Substitutions in a minibinder against a YhcH/YjgK/YiaL family protein

Our target was a YhcH/YjgK/YiaL family protein from Oscillospiraceae.

Target sequence: MIFDKIANISRYCGLNPNLDLAFEYIEKHLDKMPNHIDLNGTDVYGNVFTYDTVPDEDSFFEAHAEFADIHIMRAGIERIAVSDISVLEIDEAHSDCDFWAMHGPEEVSIVLSPGSFLVVLPGDAHKLKMQIEESAAVTKSVFKVKMK

Starting binder sequence: MSKKEKKRKEQRKRGRKQYHIMASFFEPIPPSRFSDEDTERAEELLALFKAYIEAHDEEGLKEAHDEFMEVMYKNA

Folding the sequences together gives this model.
Amino acid sequence: MIFDKIANISRYCGLNPNLDLAFEYIEKHLDKMPNHIDLNGTDVYGNVFTYDTVPDEDSFFEAHAEFADIHIMRAGIERIAVSDISVLEIDEAHSDCDFWAMHGPEEVSIVLSPGSFLVVLPGDAHKLKMQIEESAAVTKSVFKVKMK
Amino acid sequence: MSKKEKKRKEQRKRGRKQYHIMASFFEPIPPSRFSDEDTERAEELLALFKAYIEAHDEEGLKEAHDEFMEVMYKNA
């Protein structure tokens, strides 16, 4: 996983060509992103999501085998947990759709706020949408990046 | 808390978690993968599922979830 300030995003260029497409776009368009962003067809794209954060018990770990996610908080704050898939139990397996729902312990916990970004790679299970103290509205850009 | 109240609280909790799984499945998919009709139906089924949580409608929850997954697999 990568968790850093957006101002430092260029540190991570050169790791993967599809990640670089997303990172270059983010650097140039941080203040204004459309609701849907097509950078490379189905391989590199982004969406904007607005939702209310939830109690921890209403969230779950999700995982992907082919795609990385880049999370950019635009407004509000969200608690995110990350665990290696090896310490989790599978609840739902949708391999044809590159989606697993899982549960288990939180190995890492971060607070995603405006000015920071999170990258989760294949094998980084991520538990999203968690509130800090109480439910609050967030606006988040998420880029899907095909790694394989 | 009575046995009945505990059962309803747990059912609502399971429903909320299932709703977030369904939403997390749908939200990242590029709009271009879905027809306008399937996009509208997926959004409708998410809204129905949420309403069925509040109504404690277990049959409605199952039916909405099953149809939602059929729409997701059709467009995967």
């Amino acid at each position: 996983m990568i968790f850093d300030k957006i101002a430092n995003i260029s540190r991570y260029c050169g790791l993967n060509p599809n990640l670089d497409l997303a990172f270059e776009y983010i650097e140039k368009h941080l203040d204004k992103m459309p609701n849907h962003i097509d950078l490379n067809g189905t391989d590199v794209y982004g969406n904007v999501f607005t939702y209310d954060t939830v109690p921890d018990e209403d969230s779950f770990f999700e995982a992907h085998a082919e795609f990385a996610d880049i999370h950019i908080m635009r407004a509000g704050i969200e608690r995110i947990a990350v665990s290696d898939i090896s310490v989790l139990e599978i609840d739902e397996a949708h391999s044809d759709c590159d989606f697993w729902a899982m549960h288990g312990p939180e190995e890492v916990s971060i607070v995603l706020s405006p000015g920071s970004f999170l990258v989760v790679l294949p094998g980084d299970a991520h538990k999203l949408k968690m509130q800090i103290e109480e439910s609050a509205a967030v606006t988040k850009s998420v880029f899907k990046v095909k790694m394989k | 808390m009575s046995k009945k109240e505990k059962k309803r609280k747990e059912q609502r909790k399971r429903g909320r978690k299932q709703y977030h799984i369904m939403a997390s499945f749908f939200e990242p998919i590029p709009p271009s993968r879905f027809s306008d009709e399937d996009t509208e139906r997926a959004e409708e089924l998410l809204a129905l599922f949420k309403a069925y949580i509040e109504a404690h409608d277990e049959e409605g929850l199952k039916e909405a979830h099953d149809e939602f997954m059929e729409v997701m697999y059709k467009n995967a």

Every structure and binding outcome here was computed, not measured.

The first variant, Ile21→Gln + Glu27→Asp, sent predicted affinity sharply down. The binder's Ile21 had rested against target Phe60, Phe99 and Ala101, while Glu27 lay against target Phe49 and formed a salt bridge with Lys129. The variant could not be placed reliably, perhaps because glutamine suited that hydrophobic patch poorly or aspartate lacked reach. The starting design remained our template, the best design so far.

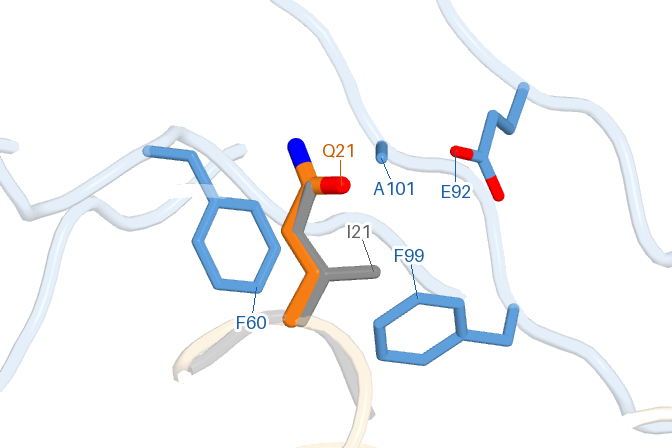
Ile21→Gln is shown with the old side chain gray, the new one orange, and target Phe60, Glu92, Phe99 and Ala101 blue. Only one of the repeated predictions is pictured each time, with dashes for its possible hydrogen bonds; the text follows the consensus of the predictions, so the two can differ.

Checked in silico, His20→Gln + Met72→Ile looked like an upgrade and became the template. In the binder's first helix, position 20 traded target Val54 and Asp58 for packing against Phe60 and a hydrogen bond to Lys129. Ile72, in the third helix, grazed target Cys97, where methionine had made no lasting contact. Either substitution could have helped.

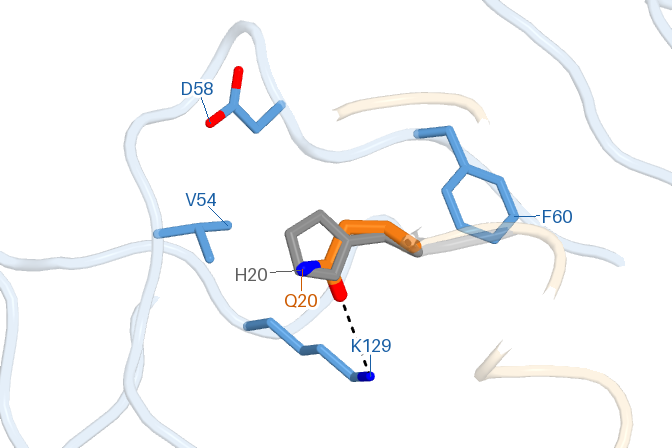
His20→Gln is shown with target Val54, Asp58, Phe60 and Lys129.

In our screen, Gln20→Tyr + Pro30→Ser was predicted to weaken binding greatly. Gln20 had engaged target Phe60 and Lys129, and the binder's loop residue Pro30 had leaned on target Thr42 and Tyr45. No dependable arrangement emerged, so a crowded tyrosine or a loosened loop remained guesses.

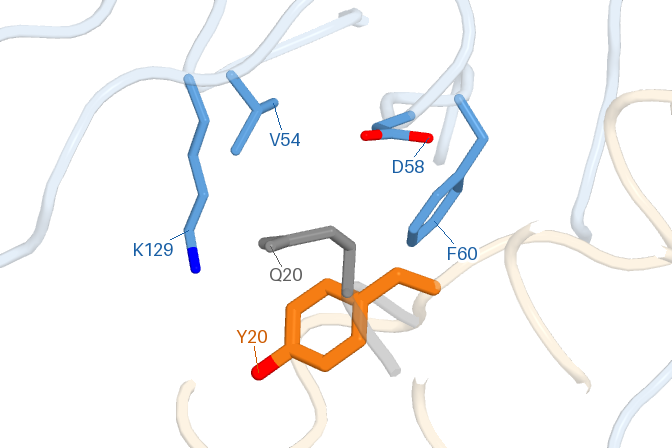
Gln20→Tyr is shown with target Val54, Asp58, Phe60 and Lys129.

Against the template, Lys17→Asn + Met69→Glu lost heavily on predicted affinity. Lys17 had lain against target Phe60, and Met69 had brushed target His94. The new complex was too uncertain to read, though both substitutions made the binder more negative near an acidic surface.

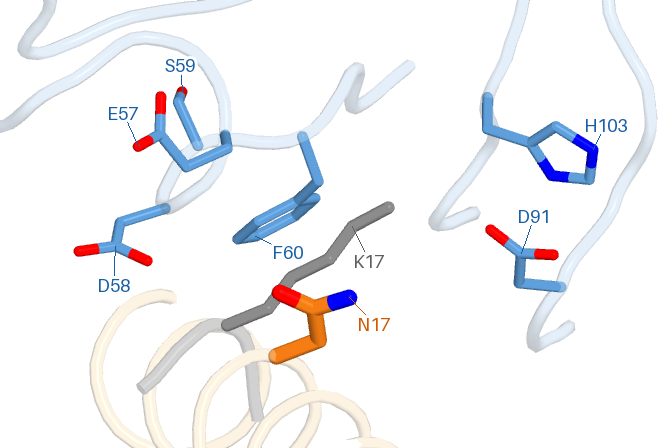
Lys17→Asn is shown with target Glu57, Asp58, Phe60 and Asp91.

For modelled binding, Ile21→Val + Phe25→Tyr was very harmful. Ile21 had contacted target Phe60, Glu92 and Ala101, and Phe25, a helical turn along, had covered target His94, Cys97 and Phe99. Trimming one side chain or burying a hydroxyl on the other may have spoiled the fit, but the variant gave no trustworthy placement to check.

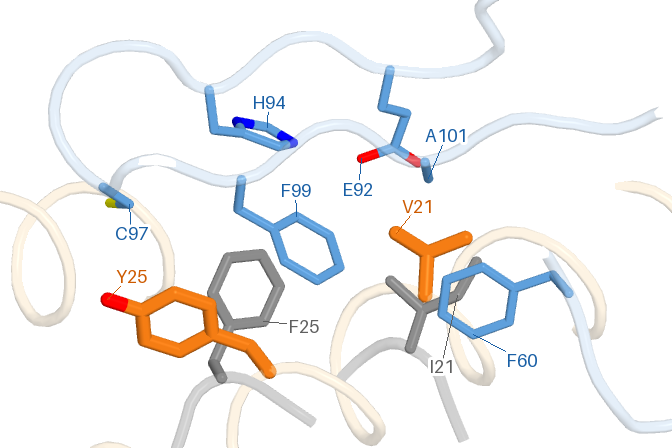
Ile21→Val + Phe25→Tyr is shown with target Phe60, Glu92, His94, Cys97, Phe99 and Ala101.

The prediction for Gln20→Glu + Ala23→Lys was a large setback. Glu20 stayed against target Phe60 and turned the hydrogen bond with Lys129 into a salt bridge. However, the binder's Lys23 put a positive charge beside that same lysine, which alanine had only skimmed. Repulsion plausibly outweighed the new pairing.

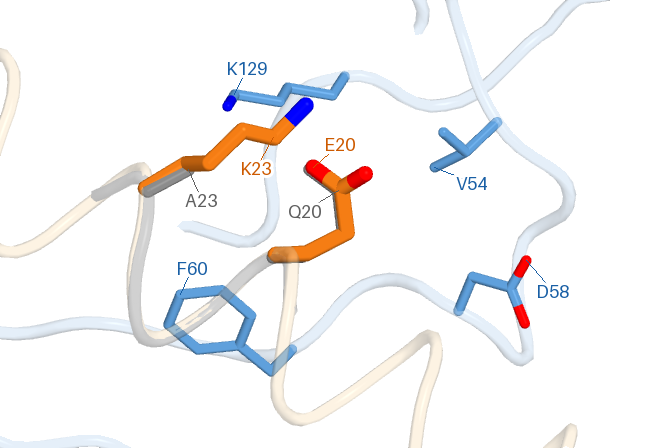
Gln20→Glu + Ala23→Lys is shown with target Val54, Asp58, Phe60 and Lys129.

With Arg16→Lys + Ile29→Phe, computed affinity went steeply down. Arg16 had formed a snug salt bridge with target Asp58, which lysine hardly reached, suggesting that charge alone was insufficient. In the binder's loop, Phe29 lost isoleucine's faint contact with target Tyr45. Hydrogen bonds to target Glu92 and Lys129 also disappeared.

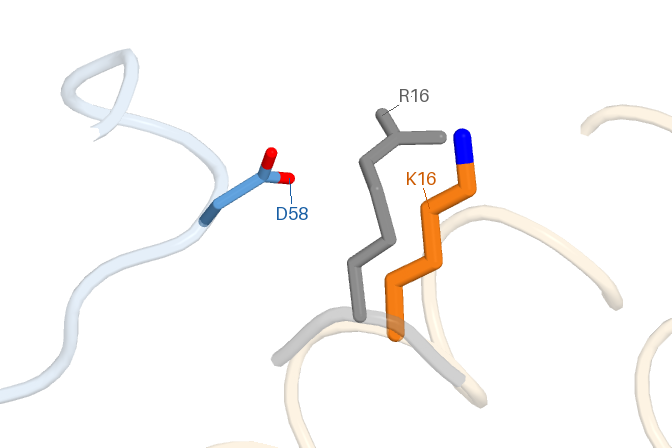
Arg16→Lys is shown with target Asp58.

In silico, Gln18→Met + Gln20→Lys looked like a severe downgrade. Methionine gave up the hydrogen bond to target Glu92, and Lys20 left target Phe60 and Lys129 to pair with Asp58. The binder shifted, and its Arg16 lost that aspartate. New salt bridges, including one from Lys17 to target Asp91, apparently failed to compensate.

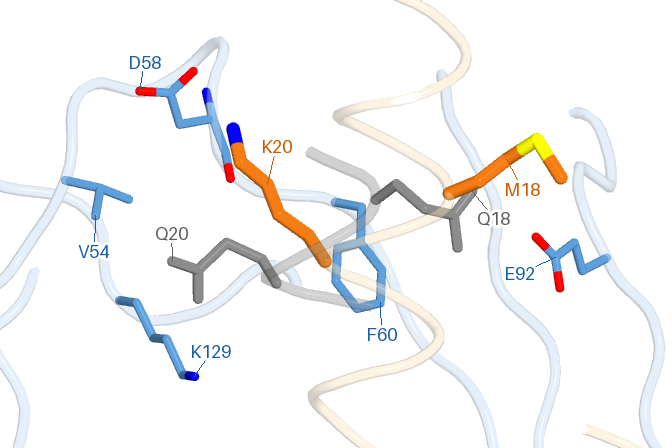
Gln18→Met + Gln20→Lys is shown with target Asp58, Phe60, Glu92 and Lys129.

Our screen predicted that Pro30→Asp + Ala76→Ile would weaken binding. Asp30 abandoned proline's contacts with target Thr42 and Tyr45 and merely brushed His36. At the binder's end, Ile76 sat more fully against target Cys97 than alanine had, but seemingly too little was gained to offset the loop's loss.

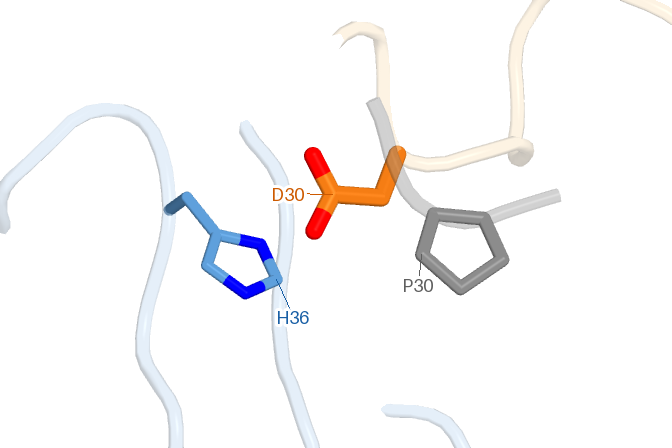
Pro30→Asp is shown with target His36, the old binder overlaid on the new pose.

Compared with the template, Met69→Glu + Tyr73→Leu fell far behind on predicted affinity. In the third helix, Tyr73 had hydrogen-bonded to target His94 and nestled against it and Cys97, whereas leucine only grazed Asp96. Glu69 replaced a light touch on target His94 with a negative charge near Glu92. Lost packing and repulsion could both have contributed.

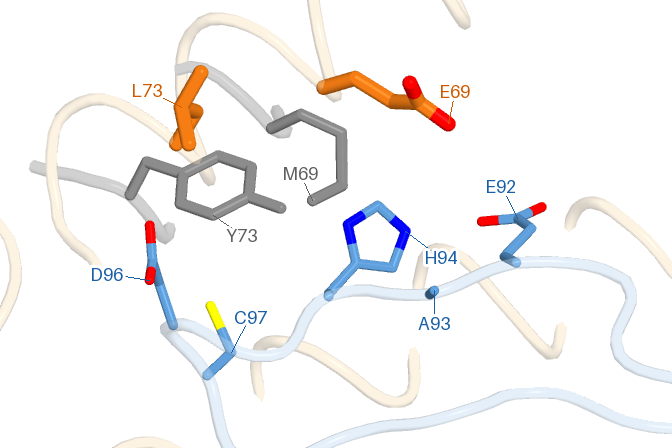
Met69→Glu + Tyr73→Leu is shown with target Glu92, His94, Asp96 and Cys97.

For predicted binding, Phe25→Leu + Phe49→Tyr was beneficial, and both substitutions joined the template. Leucine kept phenylalanine's partners, target His94, Cys97 and Phe99, so an aromatic ring seemed unnecessary. Binder position 49, in the second helix, had no persistent target contact before or after, and Gln20 lost its hydrogen bond to target Lys129. The contacts did not explain the gain.

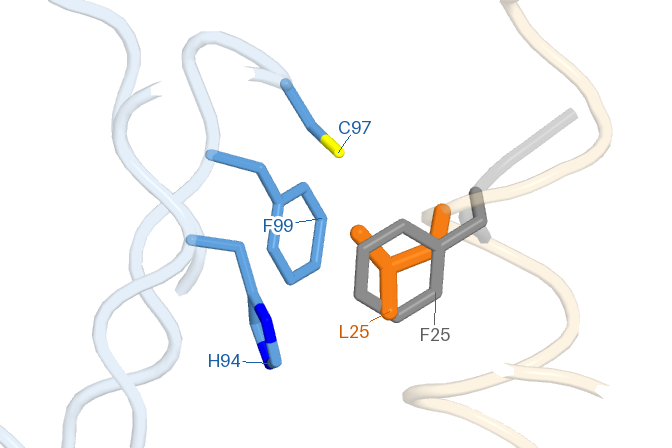
Phe25→Leu is shown with target His94, Cys97 and Phe99.

The computed verdict on Arg16→Met + Ser24→Asp was a major setback. Methionine could not reproduce arginine's salt bridge with target Asp58, and aspartate brought charge to where the small serine had fitted against target Phe60 and Phe99. Either might have been costly, but the variant's position was unresolved.

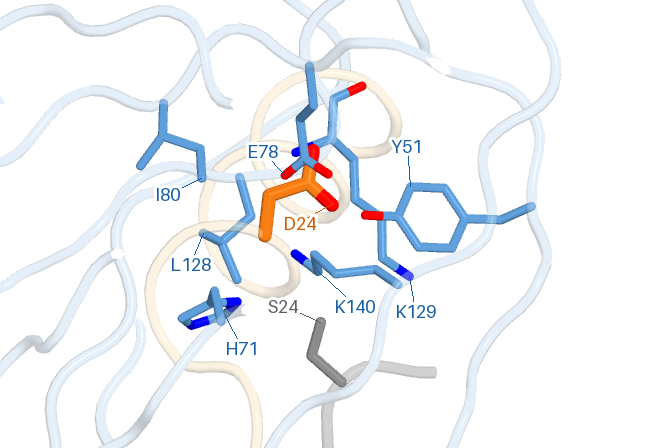
Ser24→Asp is overlaid on the earlier design's pose, with target Tyr51, His71, Glu78, Ile80, Leu128, Lys129 and Lys140.

With Leu25→Val + Pro28→Trp, predicted affinity went up, and this variant became the template. Pro28 had scarcely reached target Tyr45. Tryptophan settled against target His64, Phe67, Phe99 and Lys144 and hydrogen-bonded to the backbone of Cys97 and Asp98. Val25 kept target Phe99 but released His94 and Cys97. The large indole plausibly filled unused space, although the two substitutions were never separated.

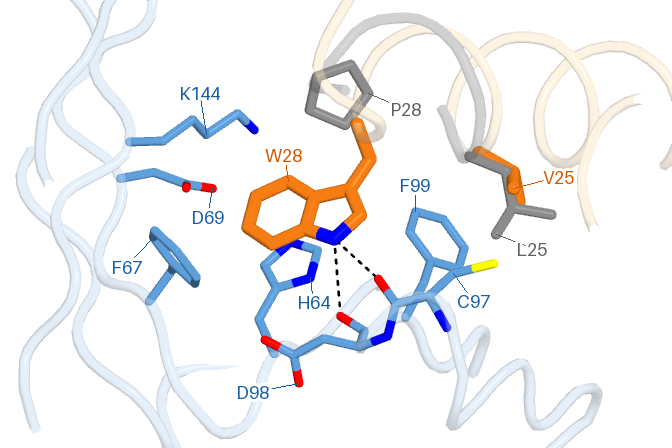
Leu25→Val + Pro28→Trp is shown with target His64, Phe67, Cys97, Asp98, Phe99 and Lys144.

Checked computationally, Gln20→His + Ile21→Gln looked like a downgrade. Position 20 moved from target Phe60 to Asp58, while Gln21 retained target Phe60 and Ala101 but lost Glu92. As in the first variant, a polar amide may have been a poor match for this largely hydrophobic patch.

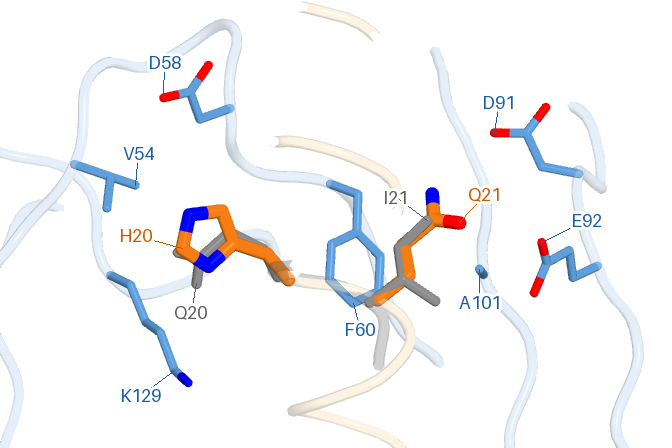
Gln20→His + Ile21→Gln is shown with target Asp58, Phe60, Glu92 and Ala101.

In our screen, Gln20→Val + Glu27→Gln was predicted to leave binding about unchanged, so the template stayed. Valine preserved the contact with target Phe60. Gln27 still lay against target Phe49 and replaced the salt bridge to Lys129 with a hydrogen bond, and the binder's Ser24 also bonded to that lysine. Neutral partners apparently sufficed there.

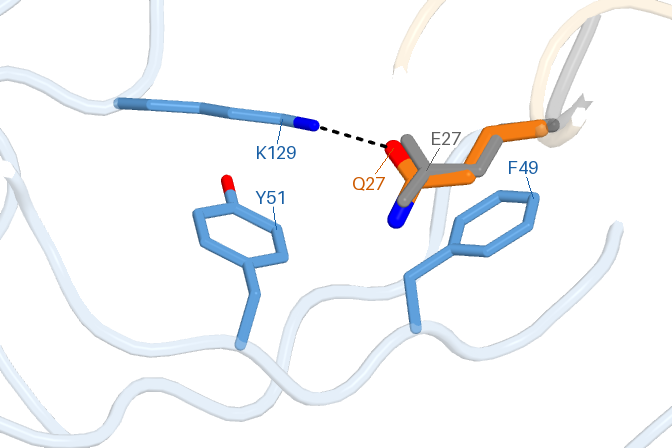
Glu27→Gln is shown with target Phe49, Tyr51 and Lys129.

Against the template, Lys17→Val + Pro31→Gln roughly tied on predicted affinity and was not kept. Val17 retained target Asp58 but lost Phe60, and Gln31, in the binder's loop, gave up a glancing contact with target Asn47. Neither lost contact appeared essential.

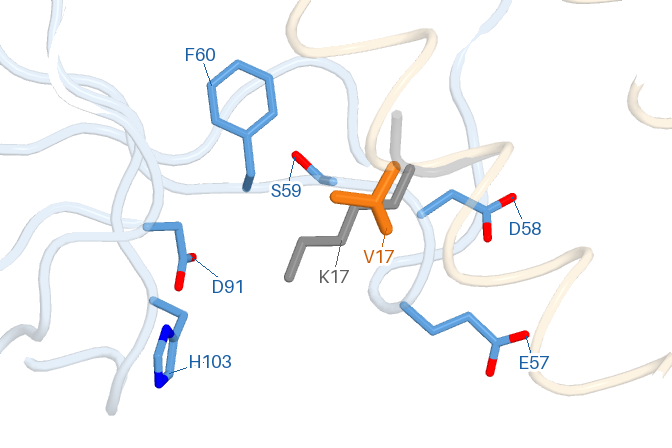
Lys17→Val is shown with target Glu57, Asp58, Phe60 and Asp91.

The best design overall carried His20→Gln + Phe25→Val + Pro28→Trp + Phe49→Tyr + Met72→Ile. It was predicted to bind far better than the start, and its interface was modelled with confidence.

Final binder sequence: MSKKEKKRKEQRKRGRKQYQIMASVFEWIPPSRFSDEDTERAEELLALYKAYIEAHDEEGLKEAHDEFMEVIYKNA

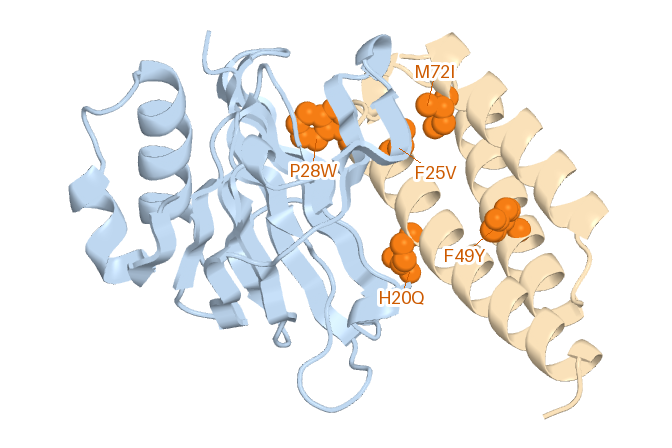
The final complex is shown with the target pale blue, the binder pale orange and side chains differing from the start as orange spheres.

So what did this target want? The predictions favored a first helix presenting hydrophobic side chains to the surface around target Phe60 and Phe99: isoleucine at binder position 21, a small serine at 24, and an aliphatic residue at 25, best as valine alongside tryptophan at 28. Around that core, they favored Arg16 against target Glu57 and Asp58, Gln18 bonded to target Glu92, Pro30 on target Tyr45, and Tyr73 on target His94 and Cys97. Binder positions 20 and 27 tolerated a joint change that preserved their contacts with target Phe60, Phe49 and Lys129.

The predictions disfavored variants that put like charges near target Lys129 or Glu92, brought an amide to binder position 21 or a charge to 24, or replaced the binder's Arg16. Because substitutions always came in pairs, each preference for a single position remained an inference.